The binder covered a surface of the bacterial hydrogenase assembly protein HypC made of a helix, the strands beside it and a few loop residues. The helix presented methionine, phenylalanine and leucine side chains among polar and acidic ones, and the strands added isoleucine, histidine and threonine. All structures and binding outcomes here were computed by a model that judged predicted interfaces, and none was measured.

Target sequence: MCLGIPGKVIEIWEEAGTRMSTVEFGGTTKTVCLAYLPDMQVGEYTIVHAGFAITRLDEASANETLQMFADLGVLDDELAGEQPDRHETPGDMKRNSA

Starting sequence of the 68-residue minibinder: SEARMIEIARIAFEIFKSVLRKKNGLGPGEDNFSDEDMRKLRRFMRINAKNSPEPEEMQRIADSILNQ

The binder's first two helices formed the interface. From helix 1, I11 and I15 lay against target H49, while F16, V19, L20 and K23 covered the patch of target M68, F69, L72 and V74. Helix 2 ran along the target helix from L72 back to S61. Each mutant was made from the parent sequence, meaning the best design up to that point, and compared with it. Every change was in the binder.

The first mutant combined R43Y and I47K, which, per the model, probably impaired recognition of the target severely. In helix 2, R43 had formed a salt bridge with target E64 and rested on M68, and binder I47 had lain against target S61 and E64. The changes removed one positive charge and put another where a hydrophobic side chain had fitted. No reliable pose emerged, so the new contacts were unknown.

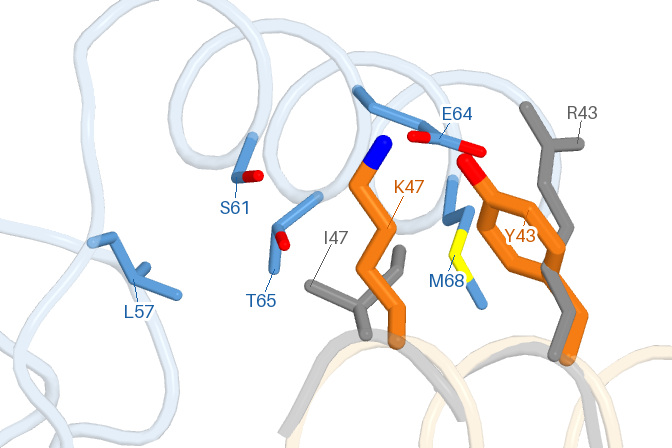
I47K and R43Y are laid onto the parent's pose near target S61, E64 and M68, with old side chains gray, new ones orange and target residues blue. Throughout, dashed lines are the polar contacts of just the one model drawn; a bond that most other predictions lack is treated as absent in the text.

Predicted affinity after I11V and R43Y stood far below that of the parent sequence. I11 had covered target H49 and I54, and valine, one carbon shorter, may have reached them less well. The model could not place this mutant with confidence, and with R43Y present again, the cost of the smaller side chain could not be separated out.

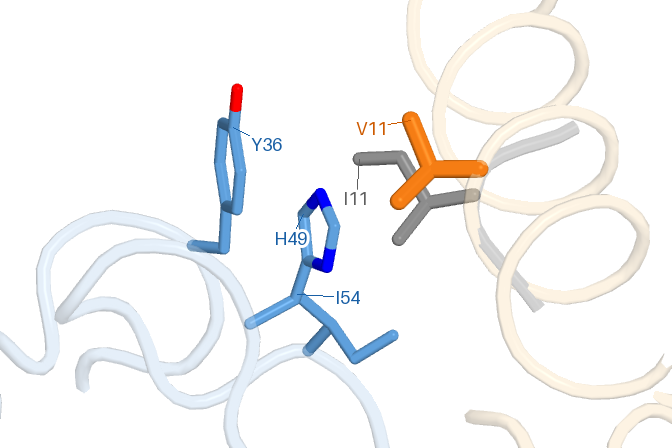
I11V is laid onto the parent's pose beside target Y36, H49 and I54.

R4I with I8E was likely, relative to the parent sequence, to be detrimental to binding. Both sat early in helix 1, where R4 had grazed target Y36 and I8 had grazed I54 and T55. A carboxylate next to the hydrophobic I54 could have been unfavorable, but these light contacts explained little, and the mutant's pose was uncertain.

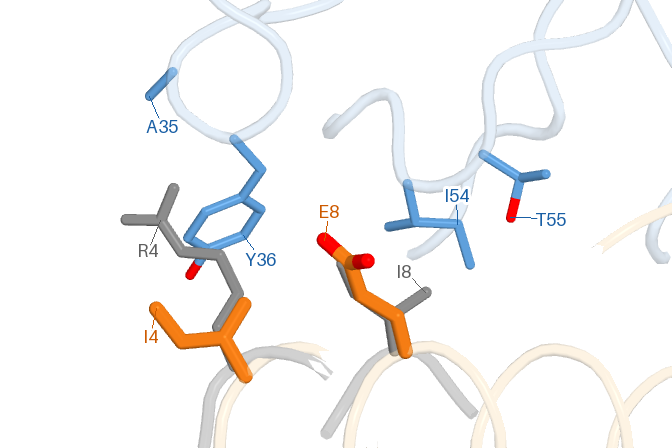
I8E and R4I are shown with target Y36, I54 and T55.

The computed effect of R43N and F44I on binding was a large reduction. Binder F44 had set its ring against target I47 and T65, between strand and helix, and a short, branched isoleucine may have left that space underfilled. Asparagine also removed the charge that had paired with target E64. Without a dependable pose, neither explanation could be checked.

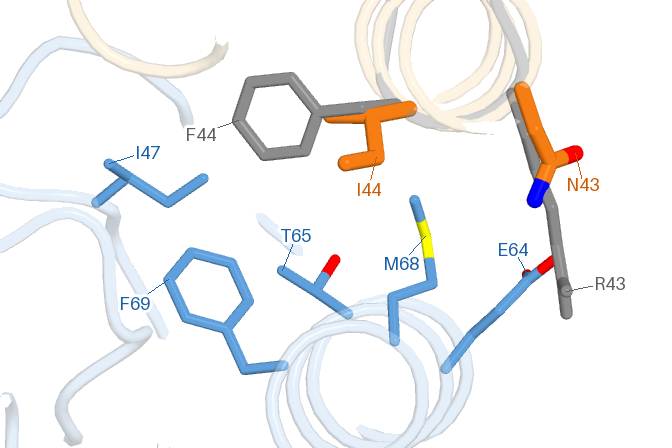
F44I and R43N are laid onto the parent's pose near target I47, E64, T65 and M68.

With I11G and F44M, the model expected the parent sequence to remain by far the better binder. Glycine removed the side chain that had covered target H49 and I54, and it also tends to destabilize helices. Methionine kept position 44 hydrophobic but replaced a flat ring with a flexible chain. The model settled on no convincing complex, and either change could have been responsible.

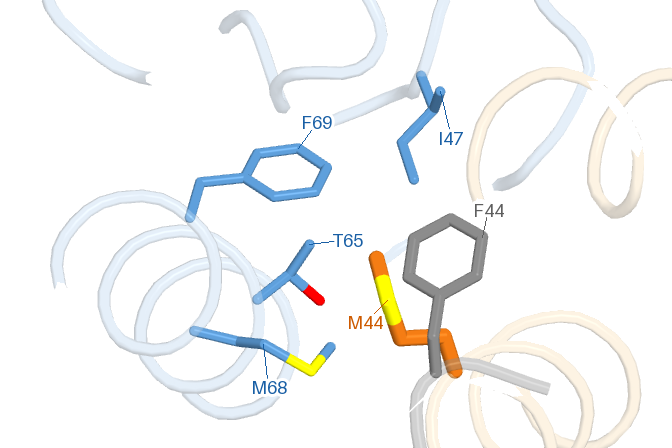
F44M is shown with target I47, T65, M68 and F69.

Per the model, K40Y and F44Y probably enhanced recognition of the target greatly. K40 had touched only target L72, whereas Y40 spread over M68, D71 and L72. Y44 kept the phenylalanine's contacts with target I47 and T65, reached F69, and made a hydrogen bond to the backbone of G4. Binder K23 also gained contact with target V74. The tyrosines plausibly helped by covering more hydrophobic surface and adding a polar anchor, though their separate shares were unknown. Both were carried forward in the new parent sequence.

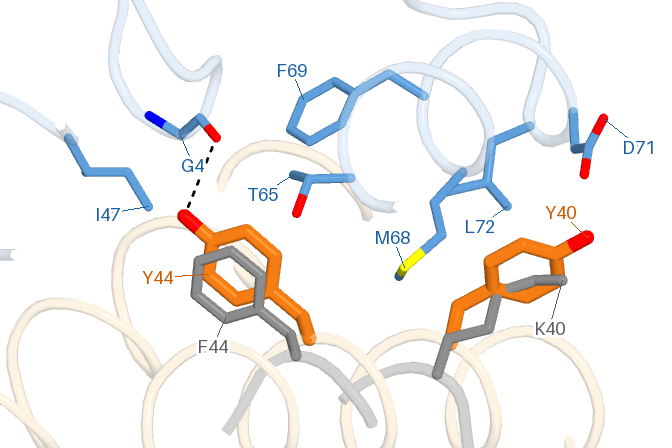
F44Y and K40Y are shown with target G4, I47, T65, M68, F69, D71 and L72.

Modelled affinity after R4E and D37L stood far below the parent's. In this parent, R4 had leaned on target Y36 and hydrogen-bonded to its backbone, while D37, in helix 2, had only brushed L72. Reversing the charge at position 4 may have been unwelcome on an acidic target, and losing an aspartate near the start of helix 2 may have unsettled that helix. Both ideas stayed tentative because the pose was unreliable.

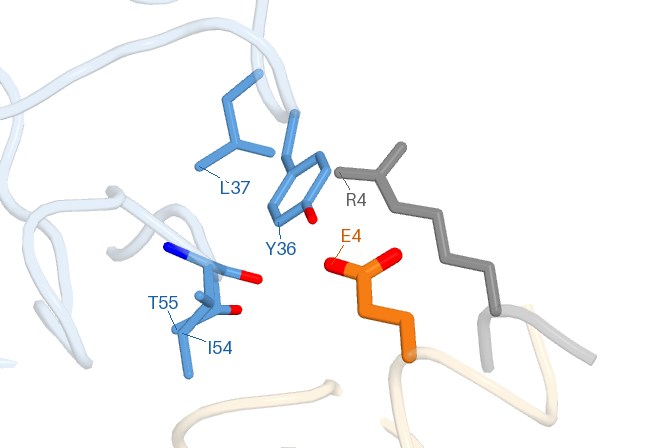
R4E is shown with target Y36, L37, I54 and T55.

K23L with D37Y was predicted to be strongly detrimental to binding. K23 had lain across target L72 and V74, but leucine reached only L72, which Y37 now also contacted. Binder V19 picked up target L3 and lost F69, while I11 lost H49 and F16 lost M68. The extra hydrophobic bulk around L72 seemed to have shifted helix 1 away from several of its partners.

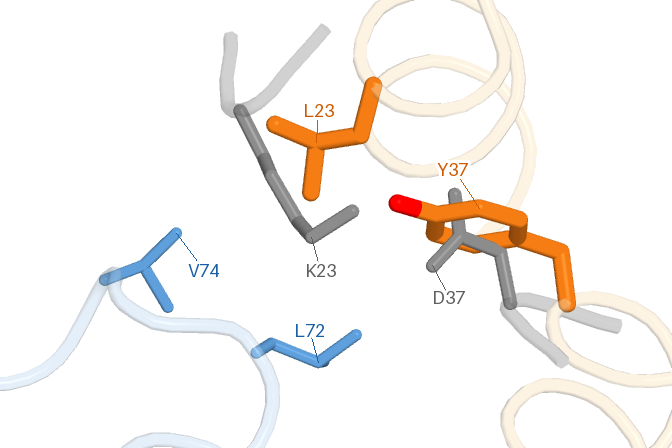
K23L and D37Y are shown with target L72 and V74.

The modelled effect of N32D and N48V on binding was an improvement. Position 32, in a loop, had no lasting contact with the target as either residue. N48 had hydrogen-bonded to target T55 in the starting design, but in this parent it only skimmed target I47 and T55, as did the valine. Binder I15 regained contact with target H49. A nonpolar side chain may have suited the neighborhood of target I47 better than an amide, although the contacts hardly explained the gain. Both changes entered the parent sequence.

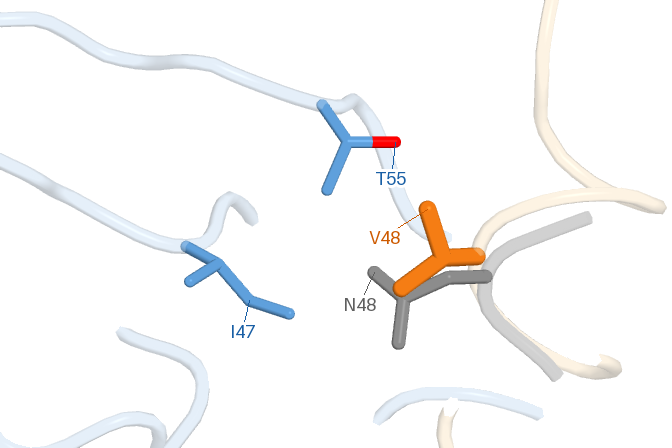
N48V is shown with target I47 and T55.

With F13H and E57L, the mutant was expected to roughly match the parent sequence as a binder. Neither position 13 in helix 1 nor position 57 in helix 3 held a steady contact with the target, before or after, which fitted the neutral result. The changes were not kept.

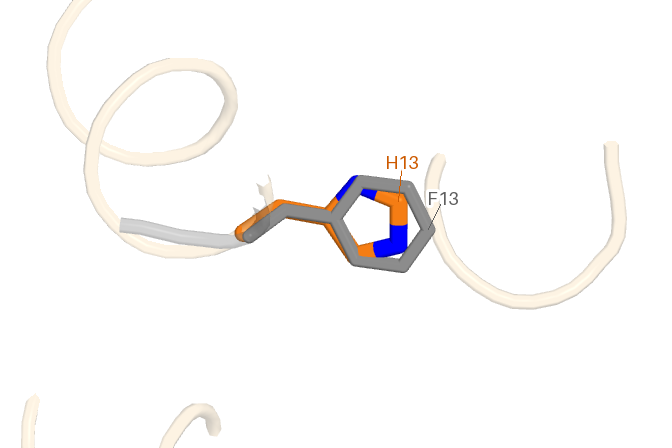
F13H is shown with no target residue near enough to be drawn.

Per the model, R4W and I47S probably impaired recognition severely. Tryptophan lay on target Y36 as the arginine had. Serine, however, gave up the isoleucine's packing against target S61 and E64 and made only glancing contact with L57, S61 and T65. Binder F16 and Y44, which had both reached target M68 in this parent, lost it. The contacts pointed toward lost bulk at binder position 47, though the changes were not tested apart.

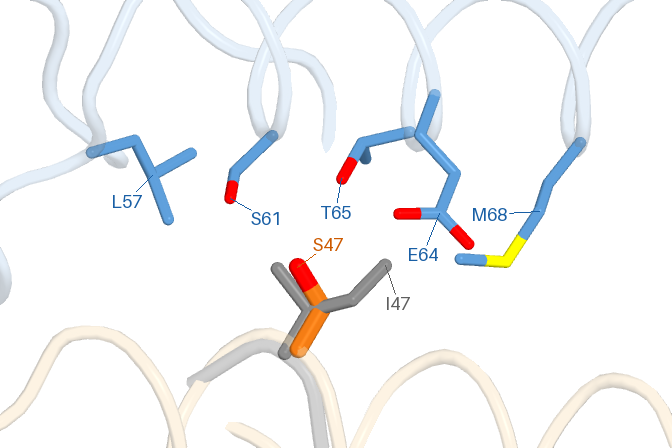
I47S is shown with target L57, S61, E64, T65 and M68.

Computed affinity after F16M and F33L stood below that of the parent sequence. The F16 ring had spanned target M68, F69 and L72, while methionine held only F69. Loop position 33 made no persistent target contact either way. Thinner coverage of the hydrophobic patch was the likelier cause, although F33L could have acted through the binder's own fold.

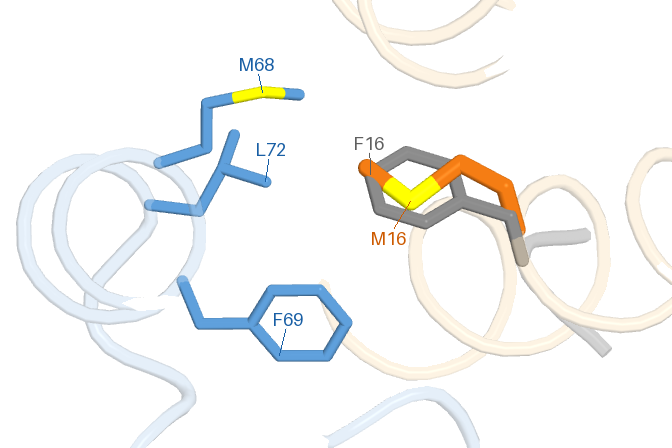
F16M is shown with target M68, F69 and L72.

K23E with I47Y was likely, in the model, to be very detrimental to binding. Glutamate replaced the lysine that had stretched over target L72 and V74, bringing negative charge toward an acidic part of the target. Tyrosine may have been too large for the place binder I47 had occupied against target S61 and E64. No trustworthy pose was available to confirm either inference.

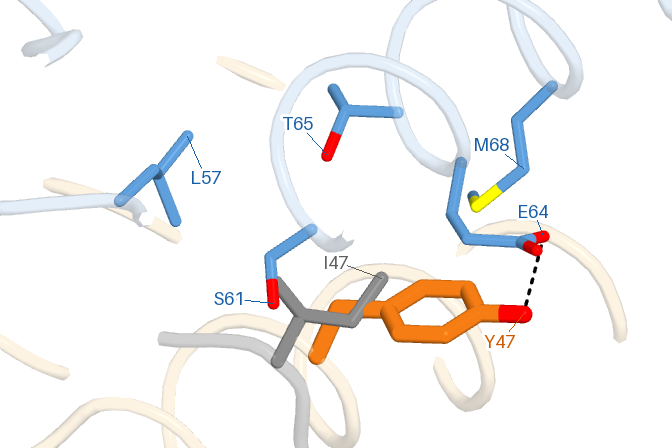
I47Y is shown with target L57, S61, E64, T65 and M68.

The predicted effect of I11F and Y44W on binding was a large reduction. F11 contacted target H49 and I54 just as the isoleucine had. W44 still lay on target I47, T65 and M68, but lost F69 and the hydrogen bond to the G4 backbone. This suggested that a larger ring could not stand in for tyrosine's shape and hydroxyl, though crowding at position 11 remained possible.

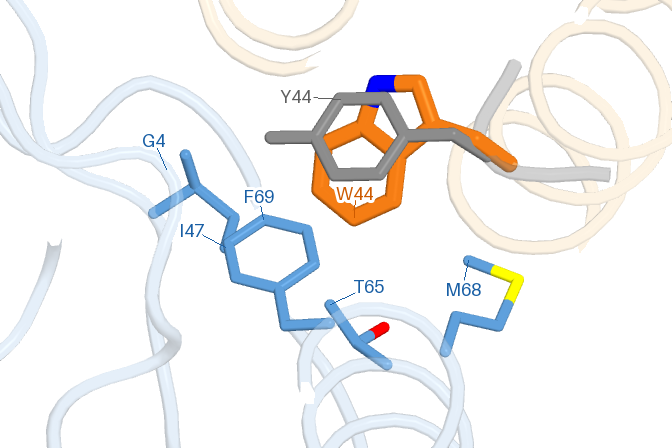
Y44W is shown with target G4, I47, T65, M68 and F69.

With V48T and Q59K, the parent sequence was expected to stay the better binder. Valine had lightly touched target I47 and T55, whereas threonine brushed only T55, and binder Y44 also lost target I47. Position 59, in helix 3, made no steady contact before or after. Because threonine resembles valine in shape but carries a hydroxyl, the result was consistent with a nonpolar preference at position 48, without isolating it.

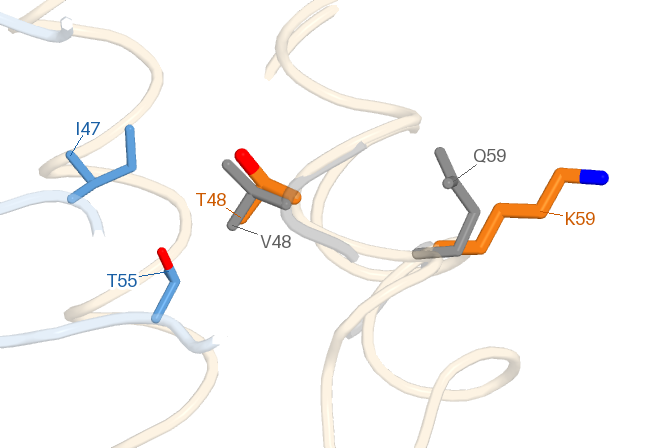
V48T and Q59K are shown with target I47 and T55.

Per the model, R4N and R43N probably left recognition of the target intact. N4 gave up the arginine's contact with target Y36. N43 stayed on target M68 and replaced the salt bridge to E64 with a hydrogen bond, while binder R46 formed a new salt bridge to E64 and may have compensated. Neither arginine therefore appeared essential in this parent, which hinted that F44I had been the costlier partner in the earlier R43N mutant. The parent sequence was retained.

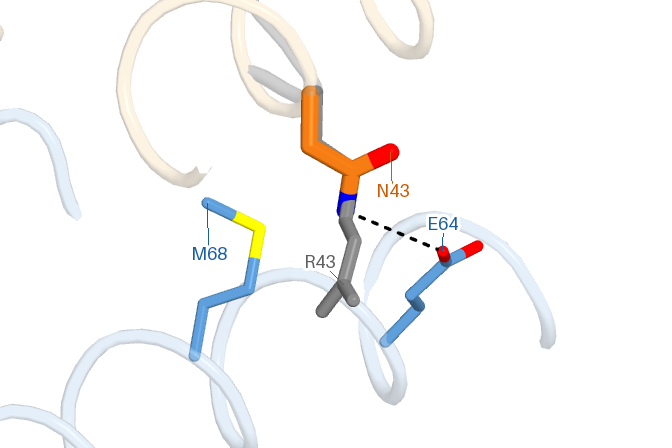
R43N is shown with target E64 and M68.

Predicted affinity after F16R and D37S stood far below the parent's. Arginine put a charge where the phenylalanine ring had covered target M68, F69 and L72, and burying it there would be expected to be costly. D37 had only just reached target L72, so its contacts offered little explanation. The model could not position this mutant reliably.

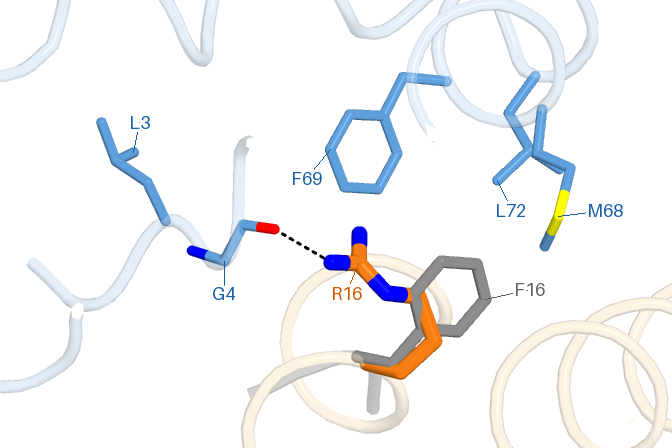
F16R is shown with target L3, G4, M68, F69 and L72.

Y40S with Y44H was predicted to be highly detrimental to binding. Serine lost target D71 and scarcely reached M68 and L72. Histidine only grazed target I47, T65 and M68, losing F69 and the hydrogen bond to G4, and binder K23 came off target V74. These smaller, more polar side chains apparently gave up the coverage the tyrosines had supplied.

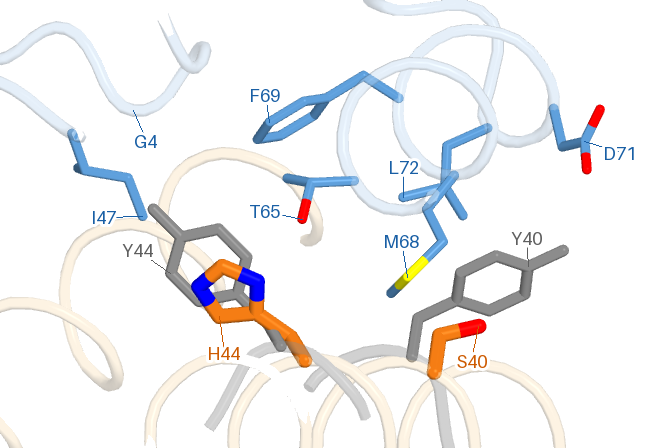
Y44H and Y40S are shown with target G4, I47, T65, M68, F69, D71 and L72.

The computed effect of L20I and K50E on binding was a reduction. L20, in helix 1, had rested on target L72, and its differently branched isomer no longer held that contact. K50, in helix 2, had lightly touched target S61 and E64, but the glutamate did not, perhaps because E64 repelled it. Either loss could have contributed.

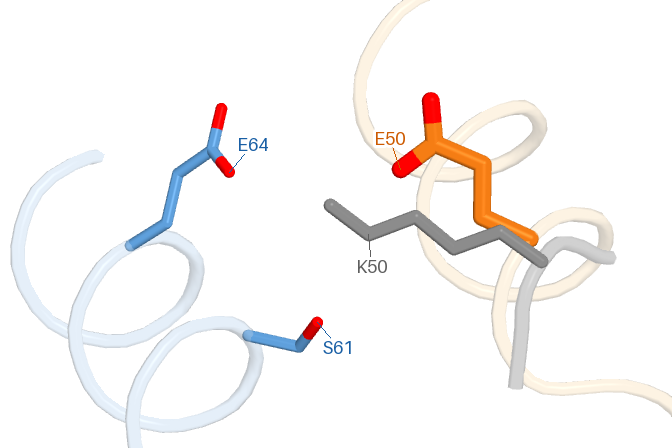
K50E is shown with target S61 and E64.

The best design overall carried N32D, K40Y, F44Y and N48V. It was predicted to bind far better than the starting design, and its interface was modelled with confidence.

Final sequence: SEARMIEIARIAFEIFKSVLRKKNGLGPGEDDFSDEDMRYLRRYMRIVAKNSPEPEEMQRIADSILNQ

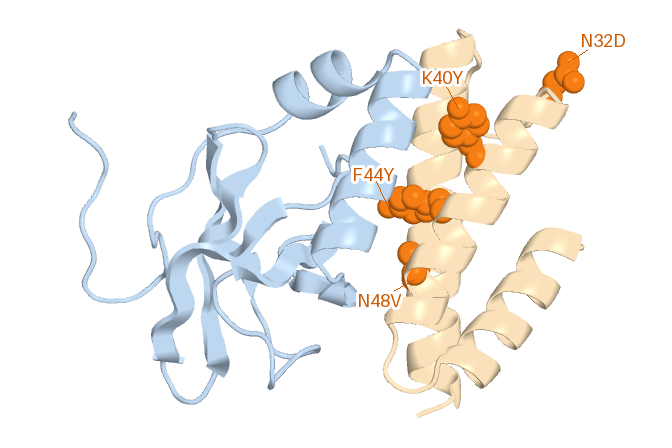
The whole final complex is shown with the target pale blue, the binder pale orange and the side chains that differ from the start as orange spheres.

The predictions favored a binder that covered target M68, F69 and L72 with well-fitted aromatic rings: phenylalanine at 16, tyrosine at 40, and tyrosine at 44, where it also hydrogen-bonded to the backbone of target G4. Around these, they favored binder L20 on target L72, the long K23 across L72 and V74, and medium-sized aliphatic side chains, with I11 on target H49 and I54, binder I47 against S61 and E64, and possibly valine at 48. Binder I15, V19, K22 and N51 also contributed contacts but were never varied. Target E64 accepted either a salt bridge or a hydrogen bond from position 43, and positions 4, 13 and 57 each tolerated a substitution.

Since changes always came in pairs, preferences at single positions remained inferences. With that limit, the predictions argued against giving up the ring at 16, shrinking 40, replacing tyrosine at 44 with even another aromatic, or moving away from isoleucine at 11 and 47. They also disfavored new negative charges at 4, 8, 23 or 50, replacement of D37, and added hydrophobic bulk that came at the expense of existing contacts.